# Reshaping a nanobody against the toxin RelE

The target, addiction module toxin RelE from unclassified Xanthomonadales: MRRLNLSRSAEKSLRRVPQKPQKQLAEKLLQLSIDPRPADSIKLADSDYFRVRVADYRIVYAFSTTTVEVLLVDHRDQVYRRLPR

The starting nanobody: QVQLQESGGGLVQPGGSLRLSCAASGDISNPIAMGWYRQAPGHQRELVAVKFLGESIYYTESVKGRFTISRDNARKMVYLQMNSLKPEDTAVYYCNAVLLRWVVNSITFINYWGQGTQVTVSS

Predicted starting complex, target first:
């Protein structure tokens, strides 16, 4: 199981999510710590970042053999505007 | 004050079956995930199966099709039905429960572990 590290932006966003989708997001984050490449994951072009969908939200992350780095958790219409370069 | 109690381990012949049970008790909310890990002598503890509160399930590749995890959320129980057992399934099996907590503006997963139950598959 990989260590799960959330960026400050991701933590802030997750805190503002309503309770039900927040639990679904937390469950997905735990799943990524076990398997960082689930079938529904998509590699983002020209980057080492990946994306998964949970309800109307997206999680953007990277991973190594020991960690999952969660960069963004946002509503699906906003997540790509905030990706680091 | 959280306790996990496993049961159902034992000695079986290759091809046999066992059913492991685990109850979570104490000051515990409904875990976001419950599951099973195992550790054989000379090996690291490995994940076997996890069932999430949202009904998603994970199995490690070597047990797919042979093991079935199930969960009773109301009673905070998790079960592992192990069929077609092989000698390489010999290990101490540990129950695991994962709770979600907010600690100082950060989400944290808290892991609880049982004491383990021995499963031995030998002719």
């Amino acid at each position: 199981m990989r260590r799960l590290n959330l960026s400050r932006s991701a933590e802030k966003s997750l805190r503002r999510v309503p309770q039900k989708p927040q639990k679904q997001l937390a469950e997905k984050l735990l799943q990524l710590s076990i398997d960082p490449r689930p079938a529904d994951s998509i590699k983002l072009a020209d980057s080492d970042y990946f994306r998964v969908r949970v309800a109307d939200y997206r999680i953007v992350y990277a991973f190594s053999t020991t960690t999952v780095e969660v960069l963004l958790v946002d509503h699906r219409d906003q997540v790509y505007r905030r990706l680091p370069r | 004050q959280v306790q996990l109690q496993e049961s159902g381990g034992g000695l079986v012949q290759p091809g046999g079956s066992l059913r492991l049970s685990c109850a979570a008790s104490g000051d515990i909310s409904n875990p976001i995930a419950m599951g099973w890990y195992r550790q054989a002598p000379g090996h690291q503890r490995e994940l076997v199966a996890v069932k999430f509160l949202g009904e998603s399930i994970y199995y490690t590749e070597s047990v797919k099709g042979r093991f079935t995890i199930s969960r009773d959320n109301a009673r905070k129980m998790v079960y592992l039905q192990m069929n077609s057992l092989k000698p390489e399934d010999t290990a101490v099996y540990y129950c695991n429960a994962v709770l979600l907590r907010w600690v100082v503006n950060s989400i944290t997963f808290i892991n609880y572990w049982g004491q383990g139950t021995q499963v031995t598959v030998s002719s």

Residues are numbered sequentially along each chain, without an antibody numbering scheme. Every structure and binding effect here is a prediction, and nothing has been measured.

The site is a mostly helical face of RelE. It offers hydrophobic side chains (Leu14, Ala26, Leu30, Ile34 and, on a strand, Leu4) among polar and charged ones (Glu11, Arg15, Gln22, Lys23, Glu27, Gln31). The nanobody's CDR3 loop stretches from RelE's Glu11 to Leu30, CDR1 meets Ala26 and Glu27, and CDR2 covers Glu27 to Ile34.

Each round makes one or more swaps in the parent sequence, the best nanobody so far, and compares the two. The swapped residues are always the nanobody's, and the residues they touch are RelE's.

Round 1. V98L lengthens a CDR3 valine that rests on RelE's Leu30. Against the target, this variant shows a large predicted loss in affinity and is dropped. No reliable complex emerges, which suggests there is little room for the extra carbon.

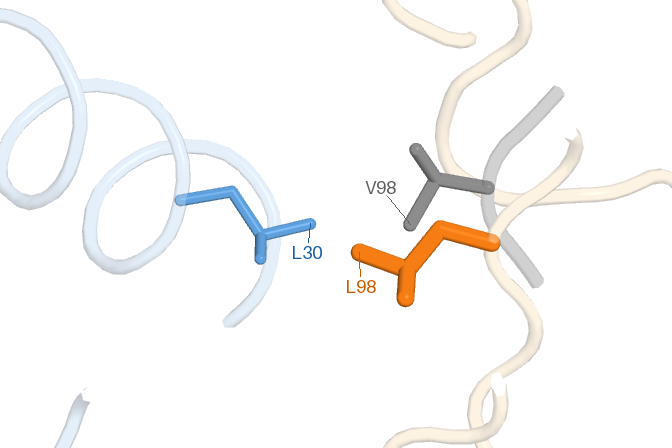
V98L beside RelE's Leu30, with the old side chain gray, the new one orange and target residues blue. The close-ups each come from a single predicted structure, whose polar contacts are dashed; the text counts only contacts that most of the models share.

Round 2. L100G/F109W changes two CDR3 residues: Leu100, which touches RelE's Ala26, and Phe109, which lies against Leu4 and Leu30. The modelled interaction suffers, so the parent stays. Gly100 makes no lasting contact, while Trp109 trades Leu4 for Met1 and Leu29 and keeps Leu30. Either the missing side chain or the bulkier ring could be responsible.

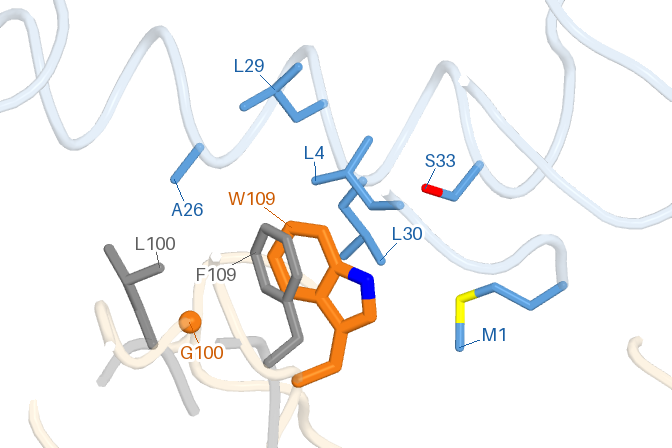
L100G/F109W with RelE's Met1, Leu4, Ala26, Leu29 and Leu30.

Round 3. S106V/F109P replaces a serine that hydrogen-bonds to RelE's Glu11, along with the same phenylalanine. The change is predicted to hurt binding badly and is discarded. The nanobody has no dependable placement. Valine lacks the hydroxyl and proline constrains the loop, but their effects cannot be separated.

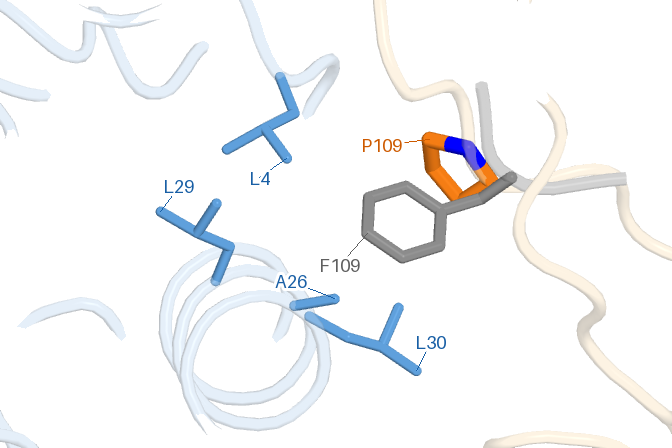
F109P near RelE's Leu4, Ala26, Leu29 and Leu30.

Round 4. I32L moves a branch on the CDR1 side chain that meets RelE's Ala26 and Glu27. It is computed to be about neutral for binding, and the parent keeps isoleucine. Leucine touches the same pair, so this spot seems tolerant of modest changes in shape.

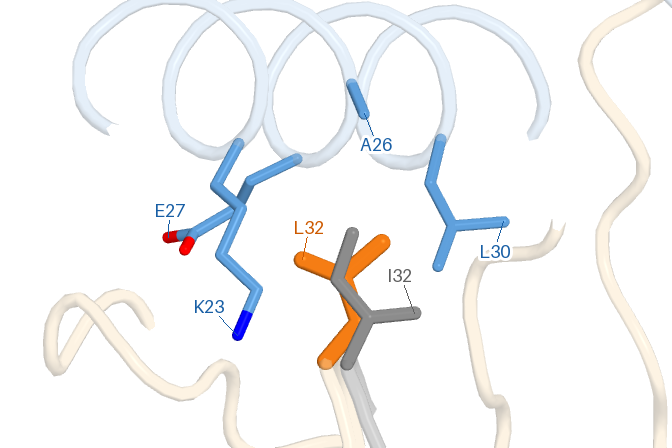
I32L with RelE's Lys23, Ala26, Glu27 and Leu30.

Round 5. F52R/S106Y replaces the CDR2 ring covering RelE's Leu30 and Gln31, plus the serine bonded to Glu11. Predicted affinity falls steeply, and neither swap is kept. There is no trustworthy complex to inspect. A charge over Leu30 may be costly, though the tyrosine could also contribute.

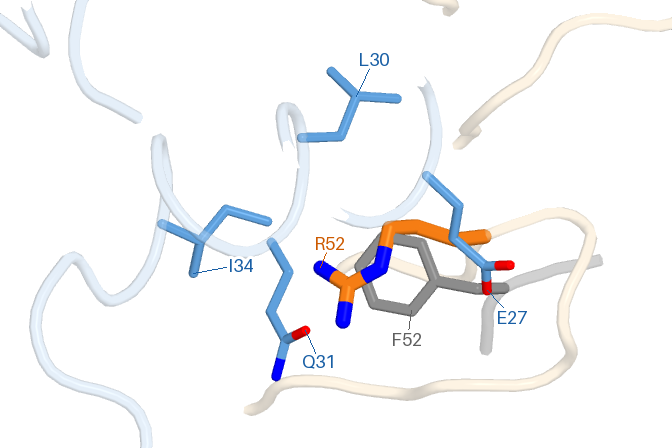
F52R with RelE's Glu27, Leu30, Gln31 and Ile34.

Round 6. F52N alone puts a small amide in place of that ring over RelE's Leu30 and Gln31. The predicted interaction suffers severely, and phenylalanine stays. Again the model finds no convincing arrangement. This single swap suggests that the patch needs a broad hydrophobic cover.

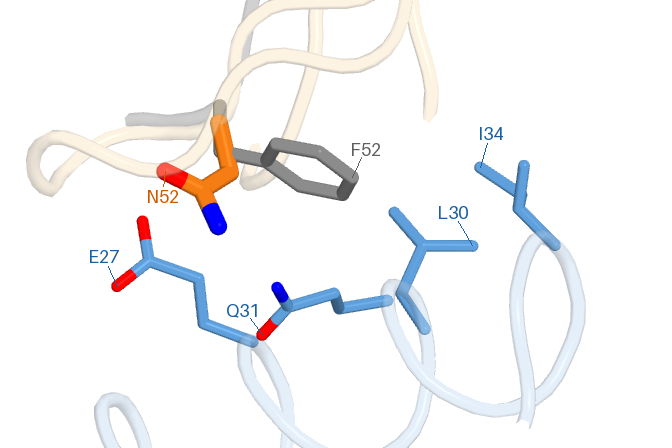
F52N with RelE's Glu27, Leu30, Gln31 and Ile34.

Round 7. S56Y/I107Q alters a CDR2 serine that hydrogen-bonds to RelE's Gln31 and a CDR3 isoleucine that leans on Leu14. The pair is expected to hurt binding greatly and is left behind. No reliable binding mode appears. Crowding at Gln31 and a polar group against Leu14 are both plausible causes.

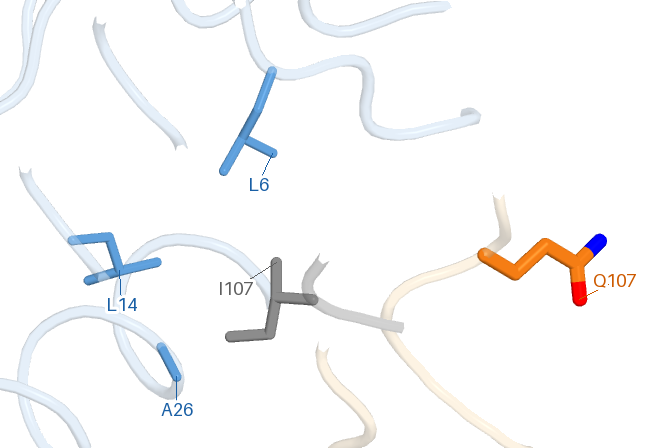
I107Q, laid onto the parent's pose, near RelE's Leu6, Leu14 and Ala26.

Round 8. Y58R exchanges the CDR2 tyrosine on RelE's Ile34 for a positive side chain. It is unfavorable for predicted binding, so the parent stands. Arg58 forms a salt bridge with Asp35, but both it and the nanobody's framework Leu47 let go of Ile34. The charge pair apparently does not repay the lost packing.

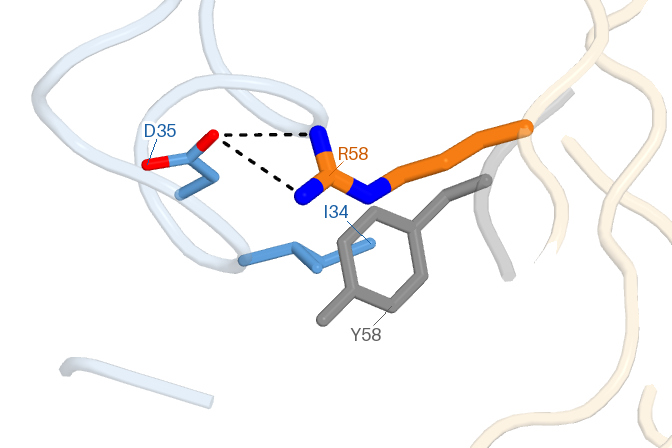
Y58R with RelE's Ile34 and Asp35.

Round 9. F52R/N105W again replaces the ring on RelE's Leu30 and Gln31, now with the CDR3 asparagine that hydrogen-bonds to Arg15. The variant shows a large computed loss in affinity and is set aside. It yields no credible complex. Losing Phe52 could be enough, so we learn little about Trp105.

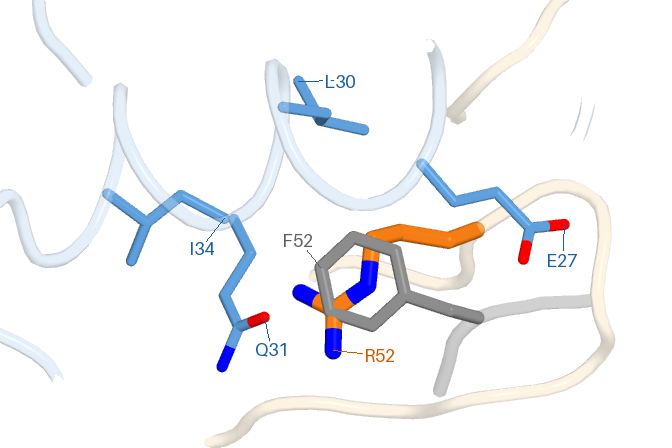
F52R amid RelE's Glu27, Leu30, Gln31 and Ile34.

Round 10. L100Y puts an aromatic ring where leucine touches RelE's Ala26. The modelled interaction benefits greatly, and this becomes the parent sequence. Tyr100 keeps Ala26 and adds Lys23, which the nanobody's Leu53 now touches too. The ring probably suits the long hydrocarbon stem of that lysine. Other contacts shift, and Ser106 loses its bond to RelE's Glu11.

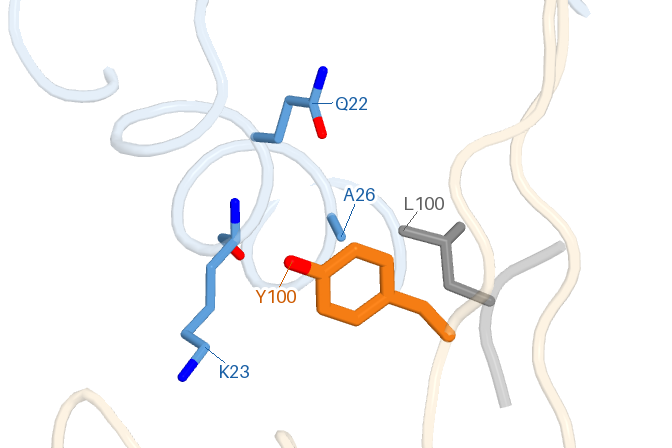
L100Y with RelE's Gln22, Lys23 and Ala26.

Round 11. I32V/S106R trims an isoleucine that now sits on RelE's Ala26 and Leu30, and replaces a serine that only grazes Leu6. The change helps predicted binding, and both swaps join the parent. Val32 meets Lys23 and Glu27, Arg106 lies against Glu11, and the nanobody's Tyr100 gains a hydrogen bond to Gln22. Arginine may suit its acidic neighbor, though no salt bridge appears and neither swap can claim the gain alone.

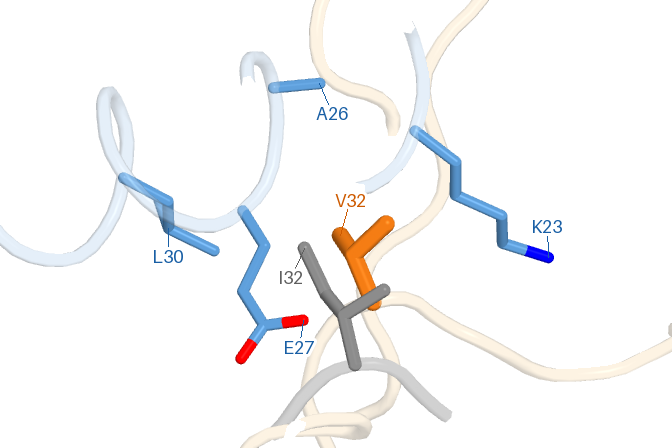
I32V with RelE's Lys23, Ala26, Glu27 and Leu30.

Round 12. I107V/F109L shrinks two hydrophobic residues. Ile107 now touches RelE's Leu6 and makes a backbone hydrogen bond to Glu11, while Phe109 spans Leu4, Ala26 and Leu30. The pair is predicted to be strongly unfavorable for binding and is dropped. No dependable complex forms, perhaps because the smaller side chains leave this hydrophobic surface underfilled.

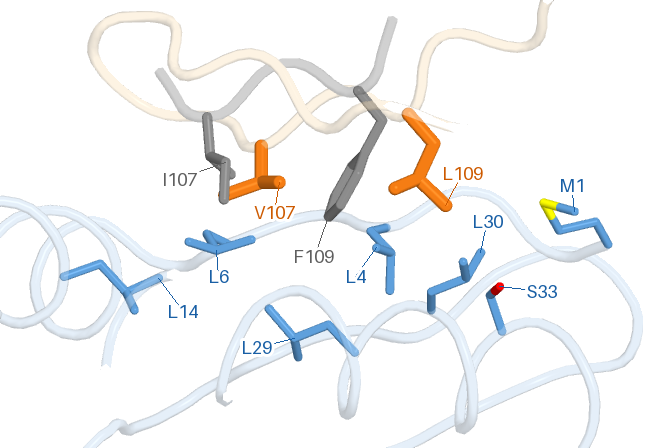
I107V/F109L with RelE's Leu4, Leu6, Leu14, Leu29 and Leu30.

Round 13. Y100D/I107L replaces the tyrosine on RelE's Gln22, Lys23 and Ala26, and the isoleucine at Leu6 and Glu11. Computed affinity is essentially unchanged, so the parent stays. Asp100 gives up Gln22 but forms a salt bridge with Lys23, and Leu107 settles on Leu14 and Ala26. These new contacts may offset the lost ones.

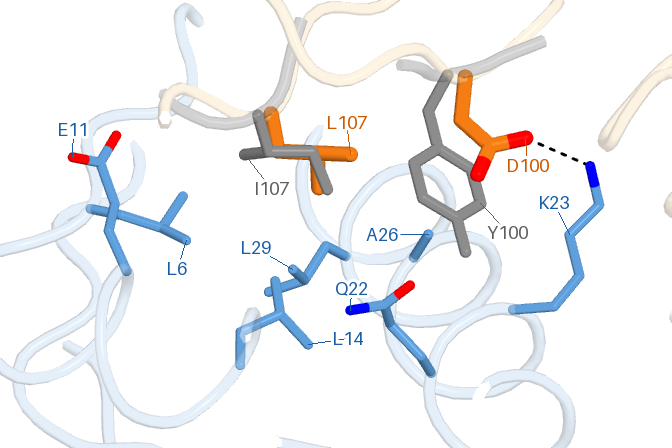
Y100D/I107L with RelE's Leu6, Leu14, Gln22, Lys23 and Ala26.

Round 14. Y100E/W102F changes that tyrosine and a CDR3 tryptophan that covers RelE's Leu14, Arg15 and Gln22, hydrogen-bonding to the last. The predicted interaction suffers, and neither swap is kept. Glu100 also forms a salt bridge with Lys23, but Phe102 loses Arg15, and neither residue hydrogen-bonds to Gln22. Since an acid was tolerated in round 13, the smaller ring is a reasonable, unproven suspect.

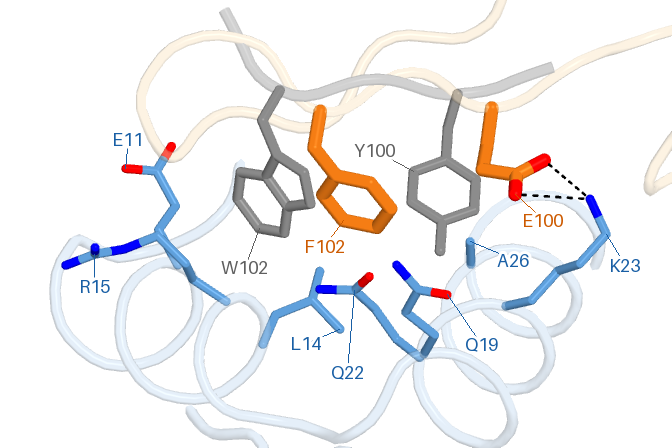
Y100E/W102F with RelE's Leu14, Arg15, Gln22, Lys23 and Ala26.

Round 15. Y100L/N105Y returns leucine to the spot by RelE's Gln22, Lys23 and Ala26, and replaces the asparagine bonded to Arg15. The change hurts modelled binding sharply and is discarded. Leu100 reaches only Ala26, while Tyr105 holds Arg15 through a backbone hydrogen bond. Undoing round 10 probably explains much of the loss.

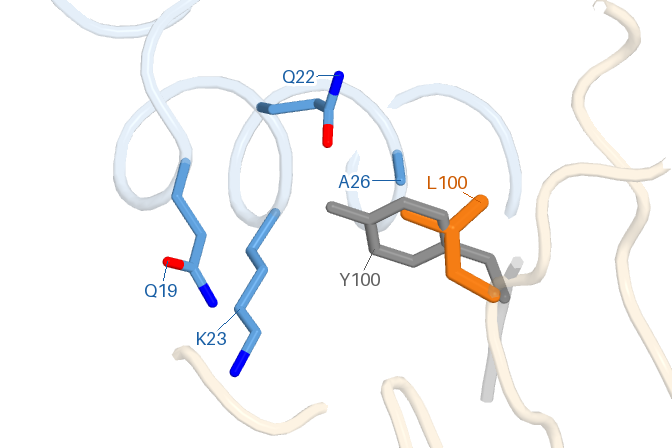
Y100L with RelE's Gln19, Gln22, Lys23 and Ala26.

Round 16. P31A replaces a CDR1 proline that has no consistent contact with RelE. It is expected to be roughly neutral for binding and is not carried forward. Ala31 just brushes Lys23, and the nanobody's Ser29 gains a backbone hydrogen bond to that lysine. The position seems too peripheral to matter much.

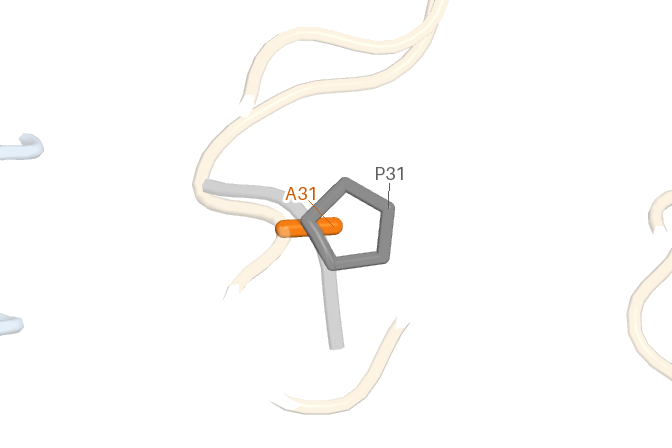
P31A, with no target residue close enough to be drawn.

Round 17. Y100R gives a positive charge to the position touching RelE's Gln22, Lys23 and Ala26. The variant shows a large predicted loss in affinity, and tyrosine stays. Arg100 still bonds to Gln22 and touches Ala26, but it leaves Lys23, and the nanobody's Trp102 loses its own bond to Gln22. Repulsion from the lysine is a likely cause, consistent with acids pairing with it.

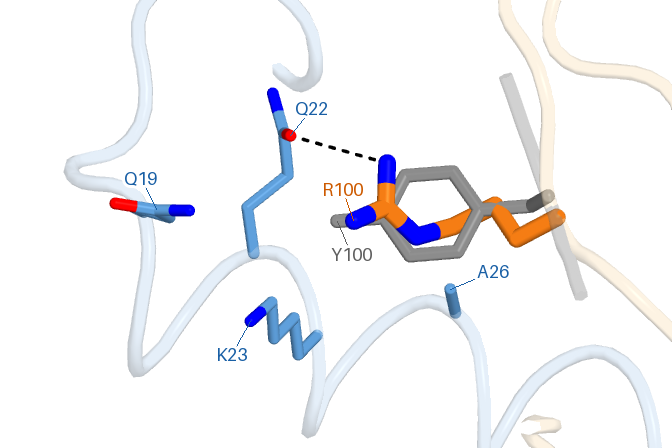
Y100R with RelE's Gln19, Gln22, Lys23 and Ala26.

Round 18. S56N/I107T changes the serine bonded to RelE's Gln31 and the isoleucine at Leu6 and Glu11. The computed interaction suffers heavily, so the parent stands. Asn56 bonds to Glu27 instead, and Thr107 only skims Glu11 and Leu14. The nanobody's Tyr100 and Trp102 both lose their bonds to Gln22, hinting that CDR3 has loosened, though either swap could be behind it.

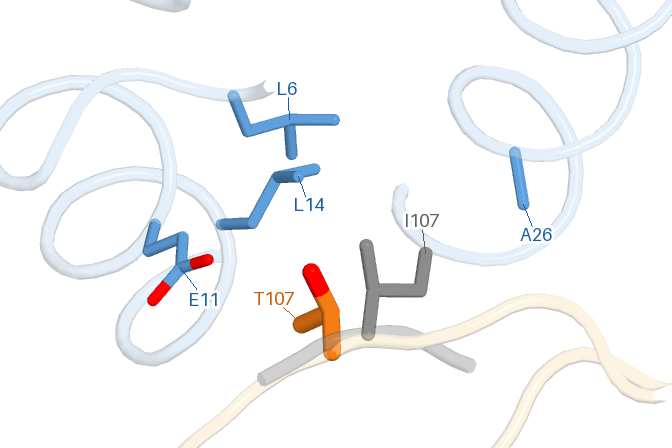
S56N/I107T's threonine near RelE's Leu6, Glu11, Leu14 and Ala26.

The best design overall comes from round 11 and carries I32V/L100Y/S106R. It is predicted to bind far better than the starting nanobody, with a confidently modelled interface.

Its sequence: QVQLQESGGGLVQPGGSLRLSCAASGDISNPVAMGWYRQAPGHQRELVAVKFLGESIYYTESVKGRFTISRDNARKMVYLQMNSLKPEDTAVYYCNAVLYRWVVNRITFINYWGQGTQVTVSS

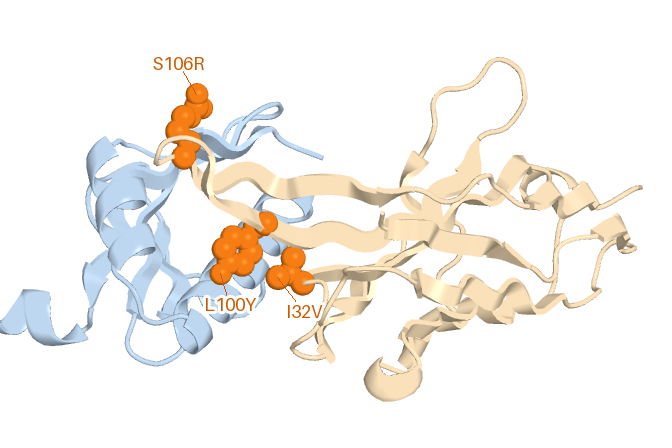
The final complex, with RelE pale blue, the nanobody pale orange and the side chains that differ from the start as orange spheres.

So what does RelE want from a binder? The predictions favor close hydrophobic cover for its Leu30 and Ile34, supplied by the nanobody's Phe52, Tyr58 and compact Val98. They also favor a side chain at position 100 that engages RelE's Lys23. Tyrosine has the clearest support and also reaches Gln22, while aspartate is a possible alternative, seen only alongside I107L.

Paired swaps give weaker evidence for keeping the nanobody's Trp102 over RelE's Leu14, Arg15 and Gln22, Phe109 over Leu4 and Leu30, and isoleucine or leucine at 107. The same caution applies to Ser56 at RelE's Gln31, and to Val32 and Arg106, which arrive together.

The predictions argue against a polar residue at nanobody position 52, extra bulk at 98, a positive charge at 100, and giving up the packing on RelE's Ile34 for a salt bridge at the edge of the site.